Designing an antibody Fv against a sulfur carrier protein

The target is a sulfur carrier protein from Simiduia: MLSLQINNQPVQAPAQSPLAEVLAQWPALPSQYAVAVNGQFVPRHQYSNFHLHDGDQIDVVVPVSGG

The starting heavy and light chains, each numbered sequentially, are: VH: QVQLKQSGPGLVQPSQSLSITCTVSGFSHTNYLIHWVRQSPGKGLEWLGVISDNGITGYNTPFTSRLSINKDNSKSQVFFKMNSLQSNDTAIYYCARQDLLSEDARIYWGQGTLVTVSA VL: DILLTQSPVILSVSPGERVSFSCRASQSVDYLLHWYQQRTNGSPRLLIKYASTLMDGIPSRFSGSGSGTDFTLSINSVESEDIADYYCQQLDGGFSTFGAGTKLELK

In silico complex, binder last:
Amino acid sequence: MLSLQINNQPVQAPAQSPLAEVLAQWPALPSQYAVAVNGQFVPRHQYSNFHLHDGDQIDVVVPVSGG
Amino acid sequence: QVQLKQSGPGLVQPSQSLSITCTVSGFSHTNYLIHWVRQSPGKGLEWLGVISDNGITGYNTPFTSRLSINKDNSKSQVFFKMNSLQSNDTAIYYCARQDLLSEDARIYWGQGTLVTVSA
Amino acid sequence: DILLTQSPVILSVSPGERVSFSCRASQSVDYLLHWYQQRTNGSPRLLIKYASTLMDGIPSRFSGSGSGTDFTLSINSVESEDIADYYCQQLDGGFSTFGAGTKLELK
């Protein structure tokens, strides 16, 4: 099991989980968003091949409400 | 109003480093991205990299070994540094602010910095 | 990485004609594609966001269509002020690429 953080909230995931599988738990992503691991953005087309490690800090950058 | 002002030297020798500072004025309370884009006569627009307001970065693959983007939020400045310039790096370099976190998608462009790398 | 191919390289038209610009992506970008106009000595100007949404202040003669890999920018009646270079841009989670551009010129 991996101990991760997504937007400073703890999340557990199976070992060697790709970023795409962890993001599948995230509700209703908007039309544009970006995801970073340990302070570096990951290209969206690479999410399924980006493997996470224990302790990874994930930042999901989505539109904050303008309304 | 959001405005971006660029500063930095325009003439660079081969193998030297390029440094450009982008100063962002206006309100800084919204989340945004600062992109760096260059334009050369033969290649058109080429995206180089990005930094978020909280310091998250991303770089176009060919530039990952020689490009760094940093910022100082207390001065509302973003710093672009590219090493090992060659003649084919001659271009106009832009910083551009995108309010990625709003549906407006409006982009505010700096005035551009013409960088010439002597042959 | 994602490659955008724009065609043709140059479009030569008379005022009042309809024109179309093509942009093809090497893999699906869904609808995450923007169109820009750049006049001589000007900064790039966003015309169309997300394949088909016209930006505020852009004349209604401009339109965009497509999704996935094939995208089209159209001007239904070209005016002299539309003479410019046109670029497509794809979005990739904070990353981006541009096409090489299509030049629109008057005959």

All structures and binding outcomes here are computed predictions, not measurements.

Is the target predicted to be bound less tightly after light Y50G + light D92P?

Result: Yes, less tightly. In the starting design, light Y50 in CDR-L2 packs against and hydrogen bonds to target Q32. Light D92 in CDR-L3 lies along target P43, R44 and H45, hydrogen bonding to the backbone there and to the histidine. Glycine removes the tyrosine ring, while proline lacks both a carboxylate and a backbone NH. The variant has no reliable pose, and either substitution could be responsible.

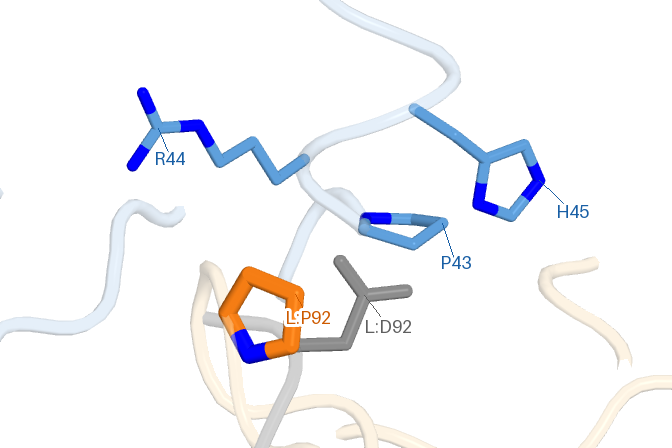
Light D92P beside target P43, R44 and H45, with the old side chain gray, the new one orange and the target's residues blue. In every panel, a dashed line is a polar contact in that particular model; some don't hold up in repeat predictions, and the text doesn't count them.

Would a light F95G variant be expected to outcompete the starting design for the target?

Result: No, plausibly it would lose. Light F95 in CDR-L3 rests on target F41, V42 and P43, a hydrophobic stretch well suited to an aromatic ring. With glycine, the complex cannot be modelled with confidence, probably because that packing is gone.

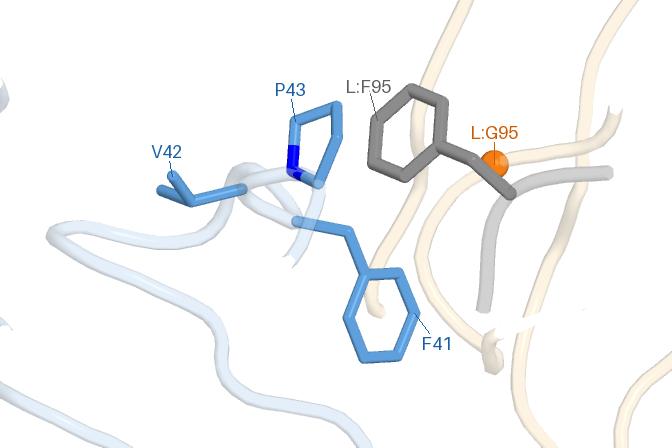
Light F95G beside target F41, V42 and P43.

Does heavy N31S favour or disfavour predicted binding?

Result: It favours it. Heavy N31 in CDR-H1 only grazes target V64, and the serine makes no consistent contact in this model. A smaller side chain may fit more easily beside the valine, but the contacts do not explain the gain. Heavy N31S is carried forward.

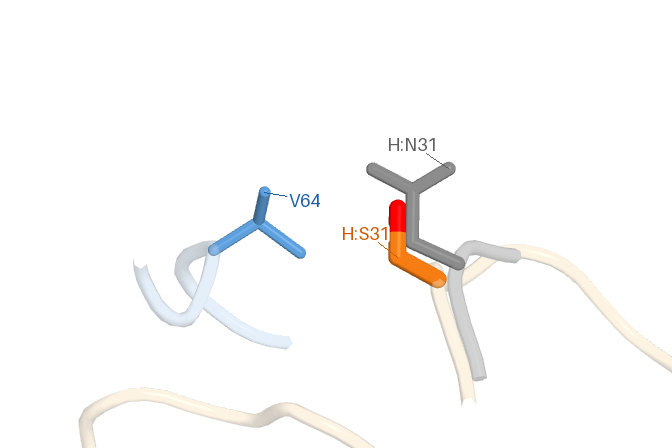
Heavy N31S near target V64.

Does heavy E103T + light D92M weaken or strengthen the binder's modelled grip on the target?

Result: It weakens it greatly. Heavy E103 in CDR-H3 has no stable contact at this stage, whereas light D92 holds target P43 to H45. Methionine cannot reproduce a carboxylate's hydrogen bonds, and no dependable pose emerges. Losing the aspartate is the likelier cause, though the pair does not isolate it.

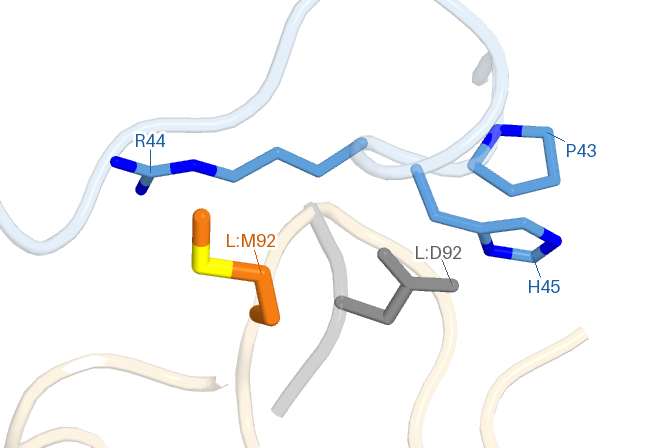
Light D92M, laid onto the earlier design's pose, beside target P43, R44 and H45.

Will the target be bound less tightly, by prediction, after light L91D?

Result: No, more tightly. Position 91 in CDR-L3 changes from hydrophobic to acidic, yet neither residue touches the target consistently, so the reason is unclear. Light L91D joins heavy N31S in the best design so far.

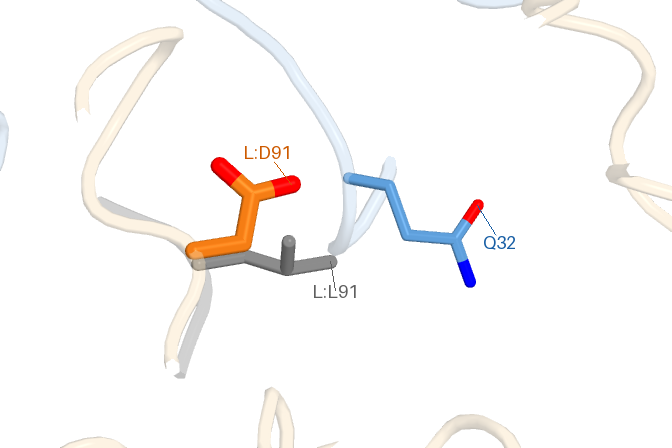
Light L91D near target Q32.

Would heavy L101F + light G94S be predicted to outcompete the best design so far?

Result: No, plausibly it would lose by a wide margin. Heavy L101 in CDR-H3 brushes target P63 and V64, and light G94 in CDR-L3 brushes target A34. The new phenylalanine packs against target P63 and the serine against target F41. Although light D1 and D92 form new hydrogen bonds, light D92 loses its packing on target P43 and its backbone pairing with R44, and light Y50 stops packing on target Q32. Added bulk at either site may displace better contacts.

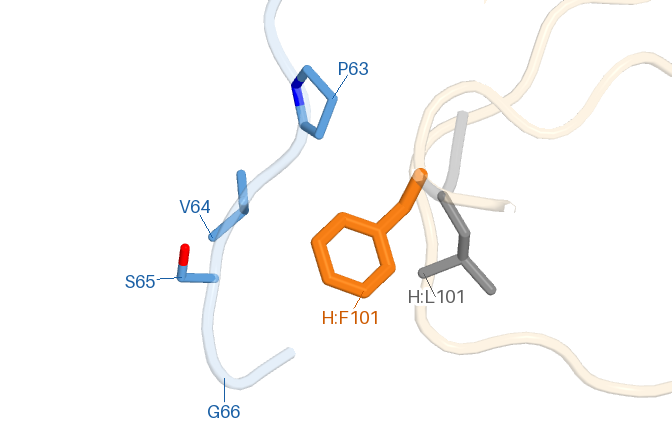
Heavy L101F beside target P63, V64, S65 and G66.

In the model, does heavy S102G favour binding or disfavour it?

Result: Neither, it seems. Serine and glycine at this CDR-H3 position both barely reach target Q32 and P63, so the hydroxyl appears dispensable at this stage. Light D91 gains a hydrogen bond to target Q32 with no net benefit. Serine stays.

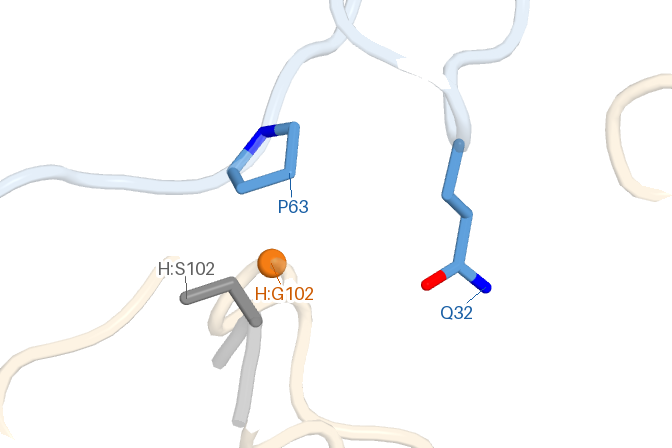
Heavy S102G near target Q32 and P63.

Is light L32F expected to weaken or strengthen the grip on the target?

Result: Neither, the predicted grip is essentially unchanged. Both side chains at this CDR-L1 position pack against target R44, and light D91 picks up a backbone hydrogen bond with that arginine. Leucine apparently supplies enough nonpolar surface already, and it is kept.

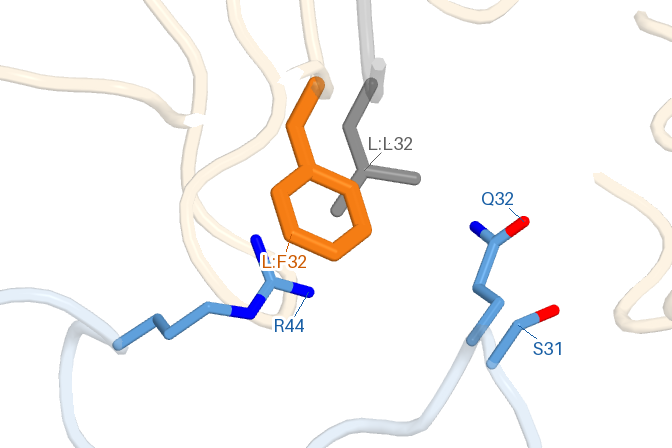
Light L32F beside target S31, Q32 and R44.

Do the predictions have the target bound less tightly after heavy S52W + light D92E?

Result: Yes, much less tightly. Heavy S52 in CDR-H2 sits against target F41, where tryptophan may be too large. Glutamate preserves the charge of light D92 but reaches further, which could spoil its hydrogen bonds around target R44 and H45. The variant's pose is too uncertain to read, and the two effects cannot be separated.

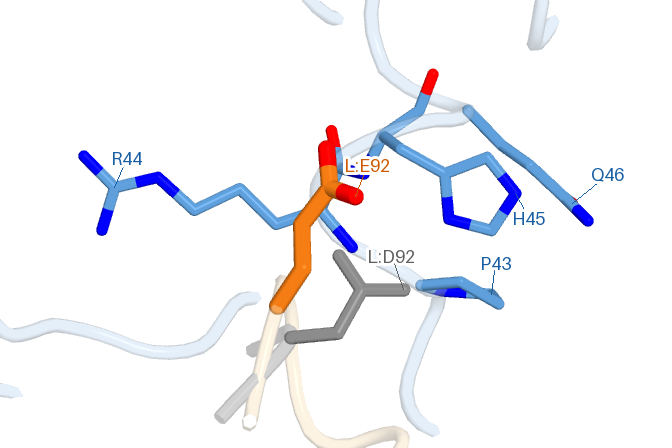
Light D92E, laid onto the earlier design's pose, beside target P43, R44, H45 and Q46.

Would a light Y31R variant be expected to outcompete the best design so far?

Result: Plausibly not; they look evenly matched. Light Y31 in CDR-L1 packs against target S31. Arginine makes no lasting contact, while light D91 gains a hydrogen bond to target Q32. The tyrosine's contact seems minor or easily offset, and the substitution is not adopted.

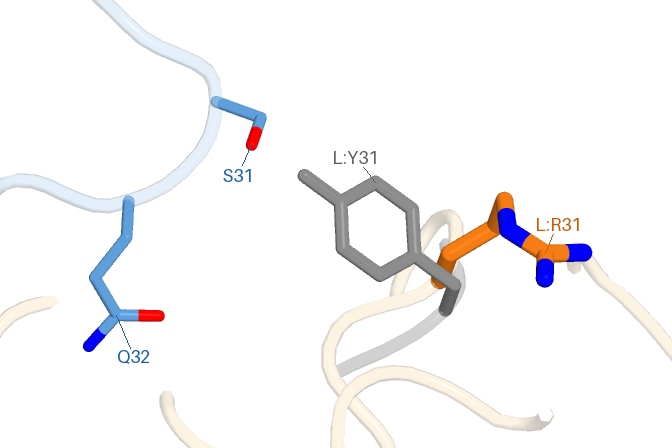
Light Y31R near target S31 and Q32.

Does heavy Q98E + heavy L100W favour or disfavour computed binding?

Result: It favours it strongly. Both positions are in CDR-H3. Heavy Q98 has no regular contact, and glutamate only skims target Q32. Heavy L100 offers just a backbone pairing with target V64. Tryptophan keeps that pairing and spreads across target Q32, Y33, V61, V62 and P63, a largely nonpolar patch that suits its broad ring.

Heavy S102 now also pairs with the backbone of target V64, and light L32 packs on target Q32, although light Q27 leaves target H45. The contacts point to the tryptophan, but this design alone cannot divide the credit. Both substitutions are carried forward.

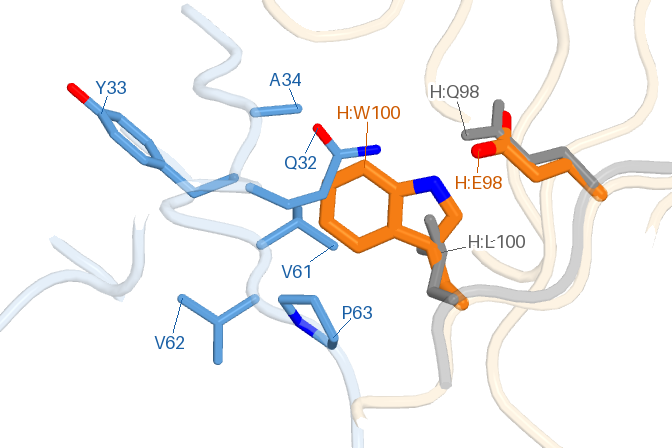
Heavy L100W and heavy Q98E beside target Q32, Y33, A34, V61, V62 and P63.

Does light G93M weaken or strengthen the predicted hold on the target?

Result: It weakens it sharply. Light G93 in CDR-L3 lies close to target Y33, A34, F41, V42, R44 and Y47, touching each only lightly. Methionine packs on target A34, but heavy W100 and light L32 lose their packing on target Q32, and light Y31 loses its packing on target S31. Glycine probably lets the loop nestle into a space too tight for a long side chain.

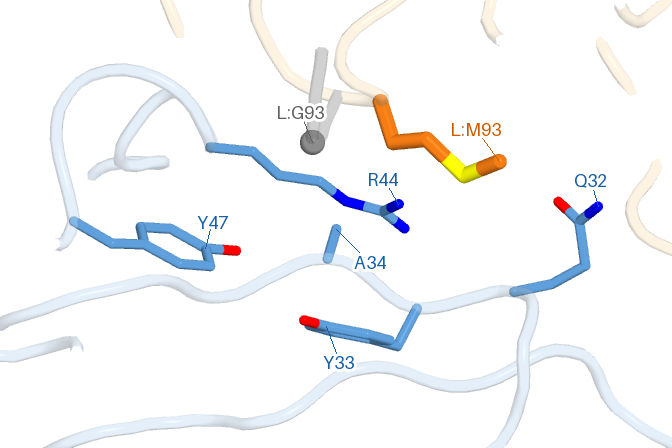
Light G93M beside target Q32, Y33, A34, R44 and Y47.

Is the target modelled as less tightly bound after light D92T?

Result: Yes, far less tightly. Threonine still packs against target R44 but loses the aspartate's hydrogen bonds and its packing on target P43 and H45. Light I2 also slips off target H45, and a new hydrogen bond from light D30 to target S31 does not compensate. This single substitution isolates light D92. Together with the proline, methionine and glutamate variants, it suggests that the site needs both the charge and the short reach of aspartate.

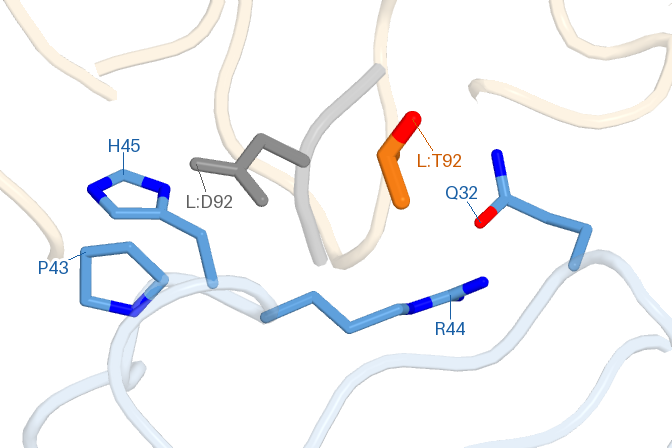
Light D92T beside target Q32, P43, R44 and H45.

Would heavy I56E be predicted to outcompete the best design so far?

Result: No, plausibly it would lose. Heavy I56 in CDR-H2 packs against target A36, Q40, F41 and D59. Glutamate touches target A36, G39 and F41 but brings a negative charge close to target D59. Repulsion and poorer hydrophobic packing probably both count against it, and light Y31 also loses its packing on target S31.

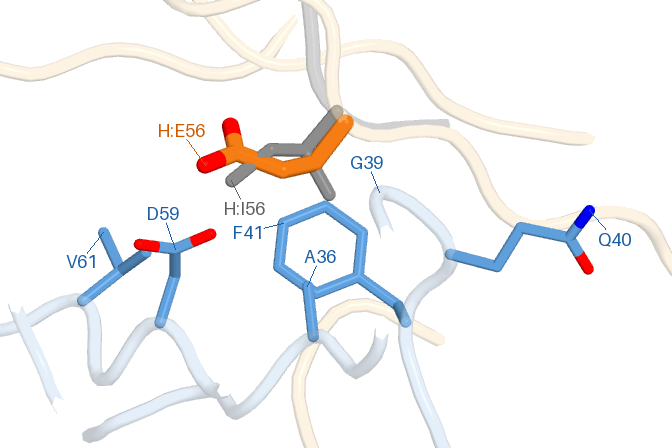
Heavy I56E beside target A36, G39, Q40, F41, D59 and V61.

Does heavy S31K favour binding or disfavour it, as modelled?

Result: Neither, it seems. In the best design so far, heavy S31 now packs against target V64, and lysine does the same. Heavy E98 gains a hydrogen bond to target Q32 to no overall effect. The position appears to have room for a long, flexible side chain, but serine stays.

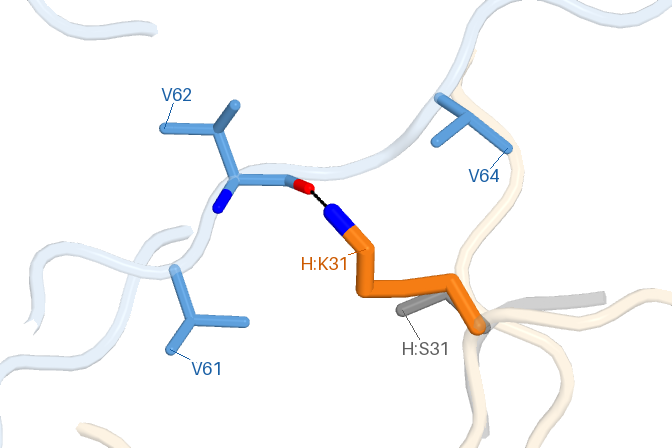
Heavy S31K beside target V61, V62 and V64.

Is heavy E103D + light Y31N predicted to weaken or strengthen the binder's grip?

Result: Neither, the modelled grip is about the same. Heavy E103 by now hydrogen bonds to the backbone of target G66, and the shorter aspartate preserves that bond. Light Y31 packs on and hydrogen bonds to target S31, which asparagine hardly touches, while light Q27 regains target H45. As with light Y31R, the tyrosine looks replaceable. Neither substitution is kept.

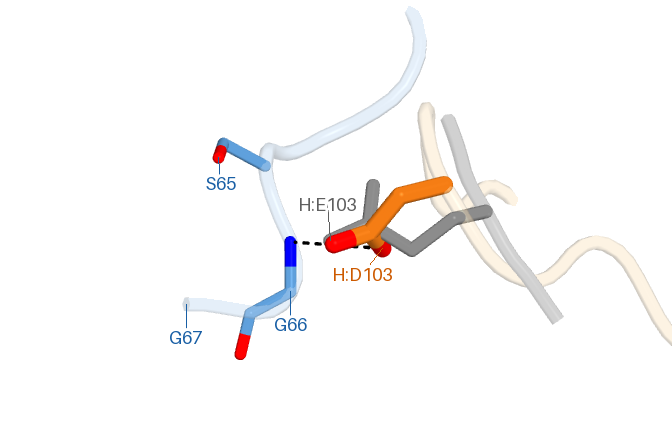
Heavy E103D beside target S65, G66 and G67.

Will the target be bound less tightly, in the prediction, after heavy L101Y?

Result: Yes, less tightly. Leucine only grazes target P63 and V64, whereas tyrosine packs against target G66. Meanwhile heavy S102 loses its backbone pairing with target V64, and light L32 comes away from target Q32. An aromatic ring here may shift CDR-H3, which would also fit the poor showing of the pair containing heavy L101F.

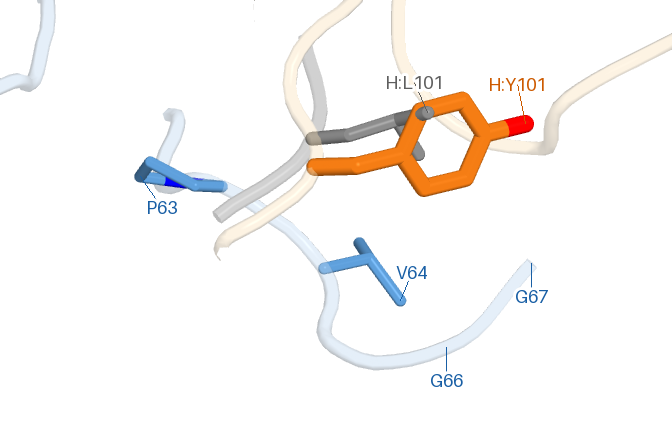
Heavy L101Y beside target P63, V64, G66 and G67.

Would a heavy W100I variant be expected to outcompete the best design so far?

Result: No, plausibly it would lose heavily. Isoleucine keeps the backbone pairing with target V64 and the packing on P63, but gives up target Q32, Y33, V61 and V62. Heavy S102 loses its backbone pairing, light L32 moves from target Q32 to R44, and light Q27 returns to target H45. Since heavy E98 is still present, this isolates the value of the tryptophan. Like leucine, isoleucine seems too small to cover the patch.

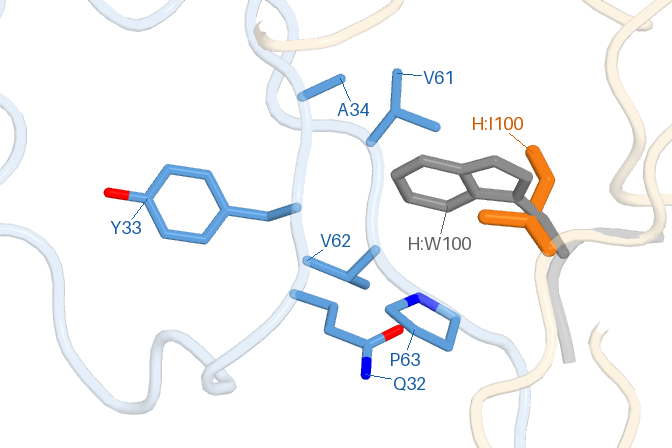
Heavy W100I beside target Q32, Y33, A34, V61, V62 and P63.

The best design overall carries heavy N31S + heavy Q98E + heavy L100W + light L91D. It is predicted to bind far better than the starting design, with a confidently modelled interface. Its sequences are: VH: QVQLKQSGPGLVQPSQSLSITCTVSGFSHTSYLIHWVRQSPGKGLEWLGVISDNGITGYNTPFTSRLSINKDNSKSQVFFKMNSLQSNDTAIYYCAREDWLSEDARIYWGQGTLVTVSA VL: DILLTQSPVILSVSPGERVSFSCRASQSVDYLLHWYQQRTNGSPRLLIKYASTLMDGIPSRFSGSGSGTDFTLSINSVESEDIADYYCQQDDGGFSTFGAGTKLELK

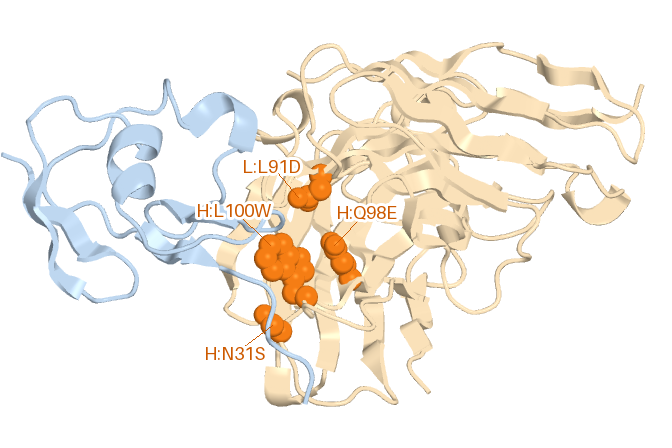
The whole final complex, with the target pale blue, the binder pale orange and the side chains that differ from the start as orange spheres.

What does this target want from a binder? The predictions favour a broad aromatic side chain, tryptophan at heavy 100, over target Q32, Y33 and V61 to P63, with heavy 100 and 102 pairing with the backbone of target V64. They favour aspartate at light 92 for hydrogen bonding at target R44 and H45. Around target F41 they favour hydrophobic packing from light F95 and heavy I56. Heavy L33, V50 and S52 also pack there, and heavy T57 pairs with the backbone of target G39 and F41, though none of these was tested alone.

Heavy S31 and light D91 are favoured for reasons the contacts leave open, and the separate worth of heavy E98 is unknown. Light 31, light 32 and heavy 102 tolerate the substitutions tried, as heavy 31 does lysine and heavy 103 does aspartate. The predictions argue against bulk in place of light G93, aromatic rings at heavy 101, a negative charge at heavy 56 beside target D59, and any new contact that comes at the expense of heavy W100, light D92 or light F95.